Interviewer: The binder covers a hydrophobic patch with a largely acidic rim on an Activator of Hsp90 ATPase 1 family protein.

The target is: MLANLKKGEHGYIARFERYEEHSVEKVWSMLTENDKLATWFSELRIDELRKGGIIKFDMQDGTFEEFTITDFKLNSVLEFTWDKDLVRFELYPEQDGCLLVLIEKIETITDHTPRDLAGWHVCLEVIQALLDGRKIDSREEEWEQWYEKYVVAVKEVLV

The starting minibinder, which receives all mutations, is: MLEQIARIIARVLRVMNSPFFRIVLRRLEEYVFEFLDEKDADDELKEEIERYFELAENGDGDDAVEILRHLLWRVLRFDDEDEEEEEEE

A model of the two together, with the target as the first chain:
């Protein structure tokens, strides 16, 4: 399902929702345990899982980009800096699973915003497939299909 | 520095369909302009390179690949021309 994109108080909000047929704890481990994180994005590593902690992105040139955890609540909330934006995961227990919410708080929409939104969209598809024990046949093909839709969605929010 | 630029371009190509694309592209831009400044590149070339980065940000996967190849080729050509000038002096 396409993210809901709208103007917020200090920029724009993109909201993704995914129902997971898995416990909150299992979904949380996909986001926060380094060996699980590596299965959907191998460059990321959490140094310290707490508010004020650091998530590292391996630039593979001997350096790391660092993202600061700005909000944290065990099994519920993980928010961190993302360049000039914020990325926020929220988990809500459901009777038969978990609602995973991804919120991107976008300071300014730019020409690369549709690319970023498509990237997060496909990350959520990969996370769900891994939780379900499935493989995605082609991440690249999935991304291209959703990218075209996010180009339209971004144009529509710009008035 | 050319080796670092080539490695980072390969990295950009690997993350083109992820939310991390712009972060890696920004690092590439920093390296390329550091290189151009070190070699005293003129403003016309710097403006040309800026346009390549703008096009790469706006392209789909196939377009961005071609744009980044052209960018690398342009930087390599500049470096070859700069070395020829140094040897003549």
């Amino acid at each position: 399902m396409l993210a809901n994109l709208k103007k917020g108080e200090h920029g724009y909000i993109a909201r993704f929702e995914r129902y997971e047929e898995h416990s909150v704890e299992k979904v949380w481990s996909m986001l926060t345990e380094n060996d699980k994180l590596a299965t959907w994005f191998s460059e990321l590593r959490i140094d310290e899982l707490r508010k004020g902690g650091i998530i590292k992105f391996d630039m593979q040139d001997g350096t790391f980009e660092e993202f600061t955890i700005t909000d944290f609540k065990l099994n519920s909330v993980l928010e961190f800096t993302w360049d000039k934006d914020l990325v926020r995961f929220e988990l809500y227990p459901e009777q038969d699973g978990c609602l995973l919410v991804l919120i991107e708080k976008i300071e300014t929409i730019t020409d690369h915003t549709p690319r970023d939104l498509a990237g997060w969209h496909v990350c959520l598809e990969v996370i769900q497939a891994l939780l379900d024990g499935r493989k995605i046949d082609s991440r690249e093909e999935e991304w291209e299909q959703w990218y075209e839709k996010y180009v339209v969605a971004v144009k529509e929010v710009l008035v | 520095m050319l080796e670092q630029i080539a490695r980072i371009i390969a990295r950009v190509l690997r993350v083109m369909n992820s939310p991390f694309f712009r972060i890696v592209l920004r690092r590439l831009e920093e390296y390329v302009f550091e290189f151009l400044d070190e070699k005293d590149a003129d403003d016309e070339l710097k403006e040309e390179i800026e346009r390549y980065f703008e096009l790469a940000e706006n392209g789909d996967g196939d377009d961005a690949v071609e744009i980044l190849r052209h960018l690398l080729w342009r930087v390599l050509r500049f470096d070859d021309e700069d070395e020829e000038e140094e040897e003549e002096e």

Designer: Its second helix lies across that patch. Every structure and outcome here is computed, not measured.

Interviewer: Does R11H with R14Y and F21N improve, impair or maintain binding?

Designer: It likely maintains it, so the start remains the current lead. Both arginines' salt bridges to target Glu43 disappear, and Asn21 only grazes target Arg115. His11 may compensate by hydrogen-bonding to the target's Glu43 and Met59 backbone.

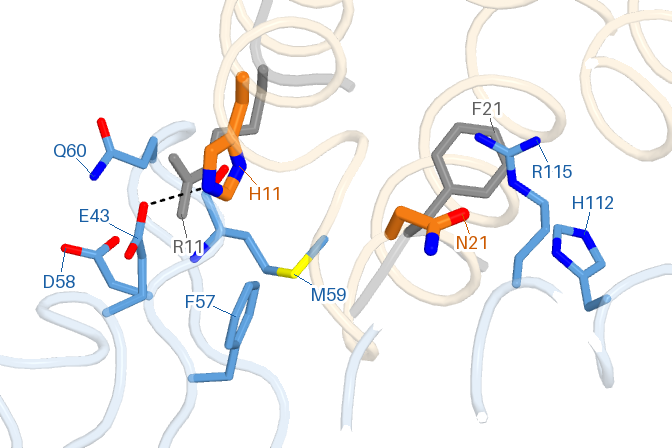
R11H and F21N near target Glu43, Met59 and Arg115, with old side chains gray, new ones orange and target residues blue. Dashes in these pictures mark polar contacts in a single prediction; the discussion ignores those that don't recur across predictions.

Interviewer: Does the R22N, I23E, G59F variant retain less affinity?

Designer: Yes, far less is predicted, with no reliable placement. Binder Arg22 normally pairs with target Asp83, Asp85 and Asp116, while Ile23 rests against target Glu65 and Phe67. Removing positive charge and adding negative probably suits this acidic area poorly.

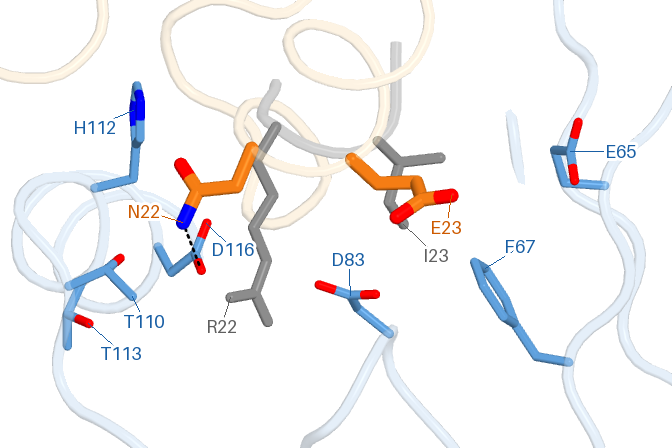
R22N and I23E near target Glu65, Phe67, Asp83 and Asp116.

Interviewer: Does F20D with F21M improve on the current lead?

Designer: No, predicted binding declines, and the pose is uncertain. Binder Phe20 sits among target Phe41, Leu44, Phe57, Phe67 and Trp82, where burying aspartate is probably costly.

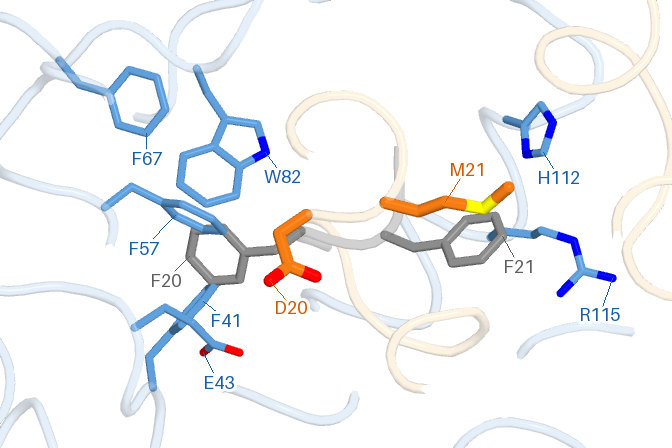
F20D and F21M near target Phe41, Phe57, Trp82 and Arg115.

Interviewer: Which way do F21I and D60S push binding?

Designer: Downward, in the prediction. The original side chains lean on target Arg115 and Tyr147, respectively. Smaller ones may cover them less well, but no dependable pose shows this.

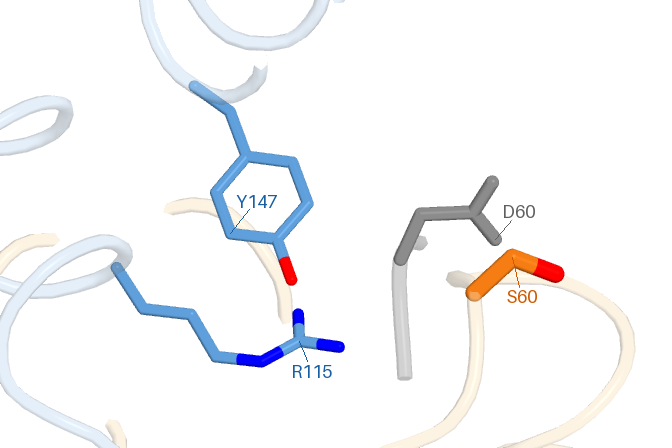
D60S near target Arg115 and Tyr147.

Interviewer: Estimate what N17R with E57A does to binding.

Designer: It likely improves it, and both carry forward. In a binder loop, Arg17 keeps asparagine's contacts with target Glu140 and Trp143 and adds a salt bridge to Glu144. Binder Ala57 still touches target His112. Both make the binder more positive, which may suit the rim.

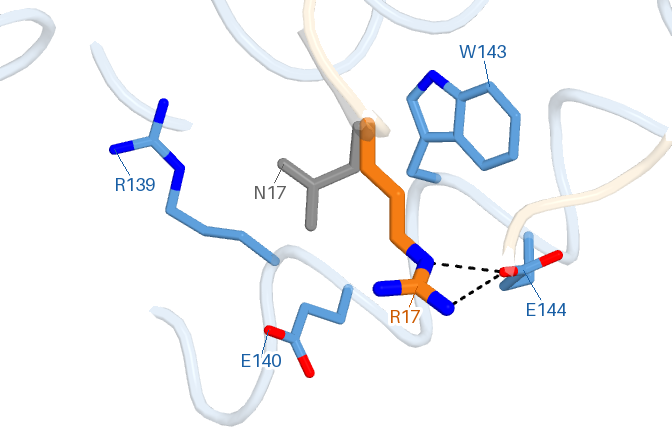
N17R near target Glu140, Trp143 and Glu144.

Interviewer: Do V24S, A57H and G61Q cost affinity?

Designer: Yes, a large loss is predicted, leaving the placement unclear. Serine may forfeit Val24's hydrophobic fit against target Phe57 and Met59, and glutamine could disturb Gly61's backbone hydrogen bond to target Glu144.

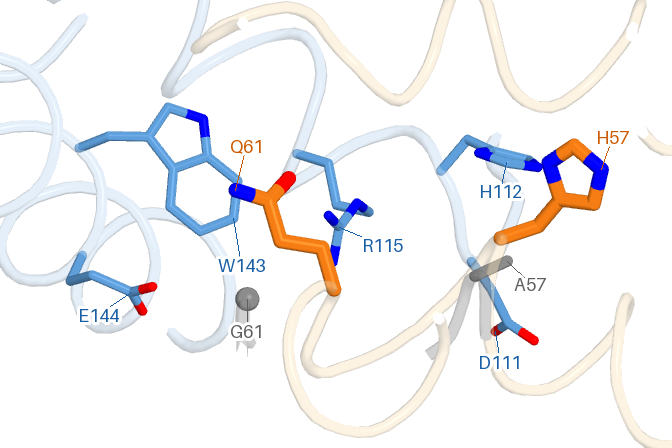
G61Q and A57H, laid onto the earlier design's pose, near target His112 and Glu144.

Interviewer: Does the P19L, D60I version bind better?

Designer: No, modelled binding declines. Binder Pro19 nestles against target Trp82, Gly119, Trp120 and Cys123. Leucine loses the Cys123 contact and a backbone hydrogen bond to Trp82, suggesting that the compact ring fits better. Ile60 still meets target Tyr147.

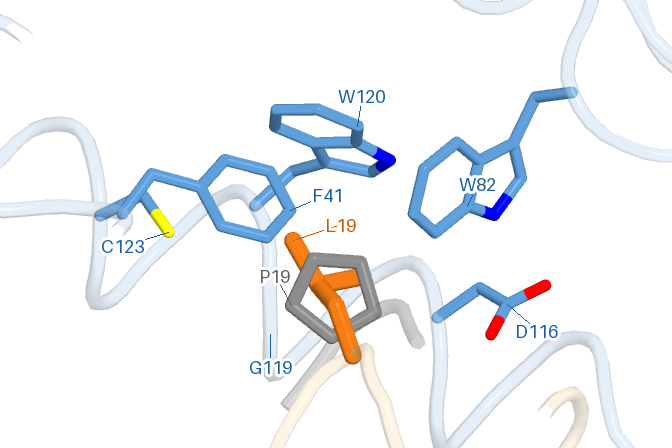
P19L near target Trp82, Gly119, Trp120 and Cys123.

Interviewer: Where do L25Q and R77D take binding?

Designer: Sharply downward in the prediction, with no trustworthy pose. Contacts don't explain it: binder Leu25 only brushes target His112, and binder Arg77 has no lasting target partner. The binder's own fold may suffer.

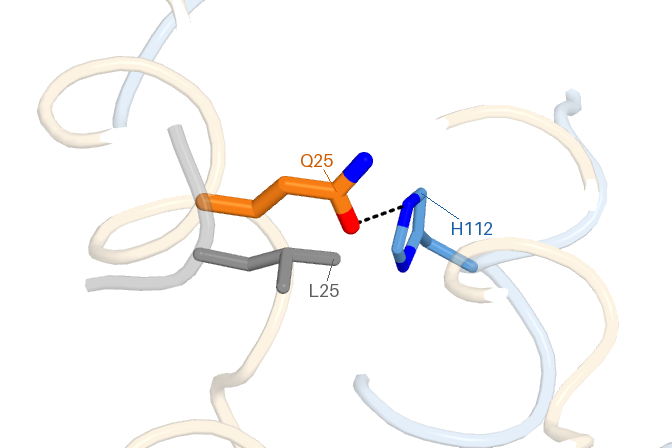
L25Q near target His112.

Interviewer: What is your estimate for R22Q with I23E?

Designer: It likely impairs binding severely, and no clear pose emerges. Neutral glutamine cannot replace Arg22's salt bridges, while glutamate puts an acid near target Glu65. Binder Gly59 is untouched in this trial, so changing this pair is enough, though their shares remain unknown.

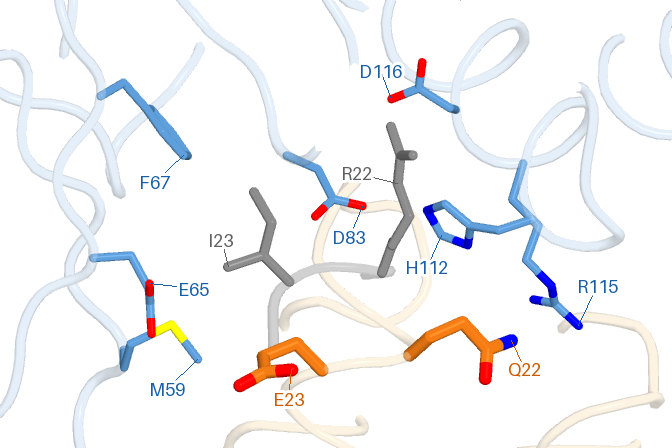
R22Q and I23E near target Glu65, Asp83 and Asp116.

Interviewer: Does the F21S, R27V, G59A variant hold less affinity?

Designer: Yes, less is predicted. Val27 still touches target Met59 but loses arginine's salt bridges to target Asp61 and Glu65 and its hydrogen bond to Thr63. Ser21 gives up most of the ring's packing, while Ala59 preserves glycine's backbone bonds.

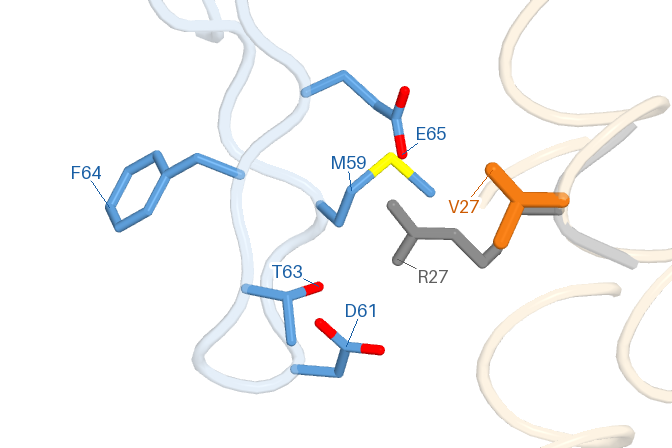
R27V near target Met59, Asp61, Thr63 and Glu65.

Interviewer: Is binding improved with F21H and R26Y?

Designer: No, it is predicted to fall steeply, without a settled pose. Tyrosine cannot reproduce Arg26's salt bridges to target Glu65 and Asp83, and histidine may fit less well against target His112 and Arg115.

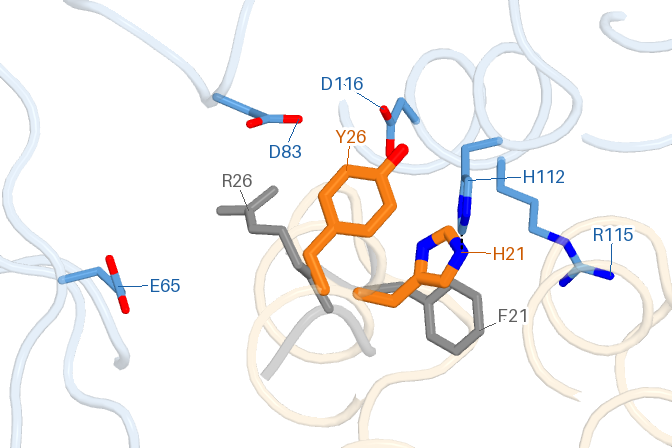
F21H and R26Y near target Glu65, Asp83, His112 and Arg115.

Interviewer: In which direction do R11H, F20A and Y31K move binding?

Designer: Strongly upward, as modelled, and all join the current lead. In the first helix, His11 adds a hydrogen bond to target Glu43. Ala20 retains contact with target Phe41 and Phe57, and binder Ile23 now reaches Phe57 too. Lys31 loses tyrosine's bond to target Asp61. Alanine may let the helix settle better, but the contacts don't fully explain the gain, and R11H also appeared in a neutral trial.

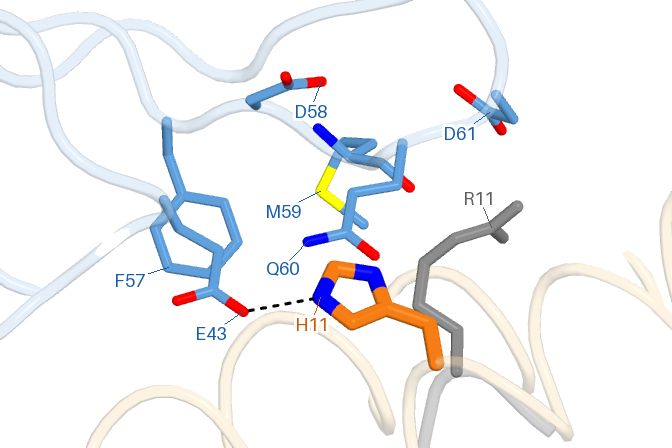
R11H near target Glu43, Met59 and Gln60.

Interviewer: Would R14N with D62N help, hurt or maintain binding?

Designer: It likely maintains it, and neither is kept. Asn14 drops a hydrogen bond to target Gln60, apparently a dispensable one. Asn62, like the aspartate it replaces, hardly reaches target Glu144.

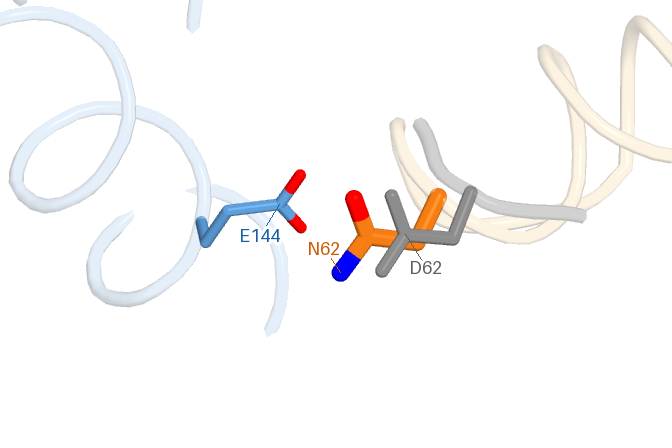
D62N near target Glu144.

Interviewer: Does R17Y with N58R leave less affinity?

Designer: No, more is predicted, and both are kept. Tyr17 gives up the salt bridge to target Glu144 but still lies against Glu140 and Trp143. In the third helix, Arg58 gains a salt bridge to target Asp111 and a backbone hydrogen bond to Tyr147, which may outweigh that loss.

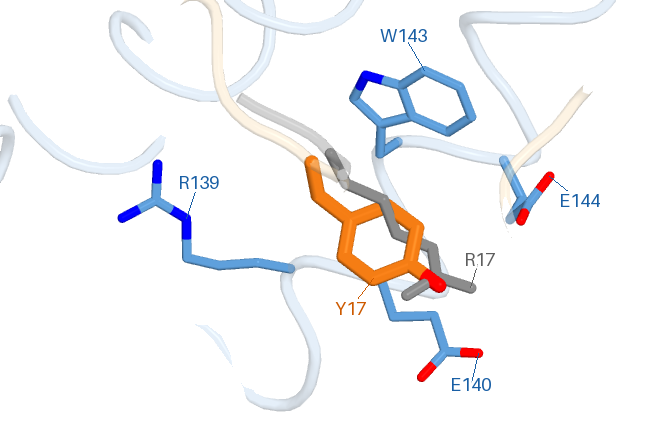
R17Y near target Glu140, Trp143 and Glu144.

Interviewer: Compared with the current lead, does H11W with R27V bind better?

Designer: No, computed binding declines. Trp11 touches more of the target and keeps the hydrogen bond to its Glu43, but Val27 again sacrifices the salt bridges to target Asp61 and Glu65, plausibly the larger effect.

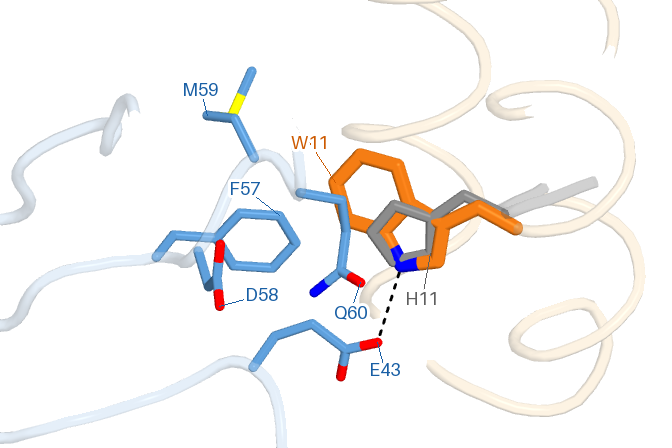
H11W near target Glu43, Phe57, Met59 and Gln60.

Interviewer: Which design comes out best overall?

Designer: The one carrying R11H, N17Y, F20A, Y31K, E57A and N58R, predicted to bind far better than the start, with a confidently modelled interface.

Its sequence is: MLEQIARIIAHVLRVMYSPAFRIVLRRLEEKVFEFLDEKDADDELKEEIERYFELAARGDGDDAVEILRHLLWRVLRFDDEDEEEEEEE

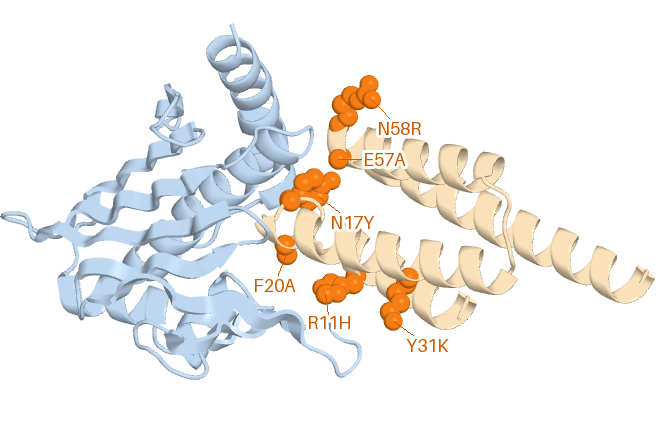
The final complex, with the target pale blue, the binder pale orange and side chains that differ from the start as orange spheres.

Interviewer: What does this target want from a binder?

Designer: The predictions favor a helix with compact hydrophobic residues on the central patch: binder Pro19, Ala20, Ile23 and Val24. Alongside them, Arg22, Arg26, Arg27 and Arg58 pair with the target's acids. At the edges, the best design offers a hydrogen bond from His11 and aromatic packing from Tyr17 and Phe21, while binder positions 14 and 62 look tolerant.

Because the mutations come in groups, these individual roles are inferences. Still, the predictions argue against acids at binder positions 20 and 23, replacing the second helix's charge-paired arginines, and assuming that residues with little target contact are free to change.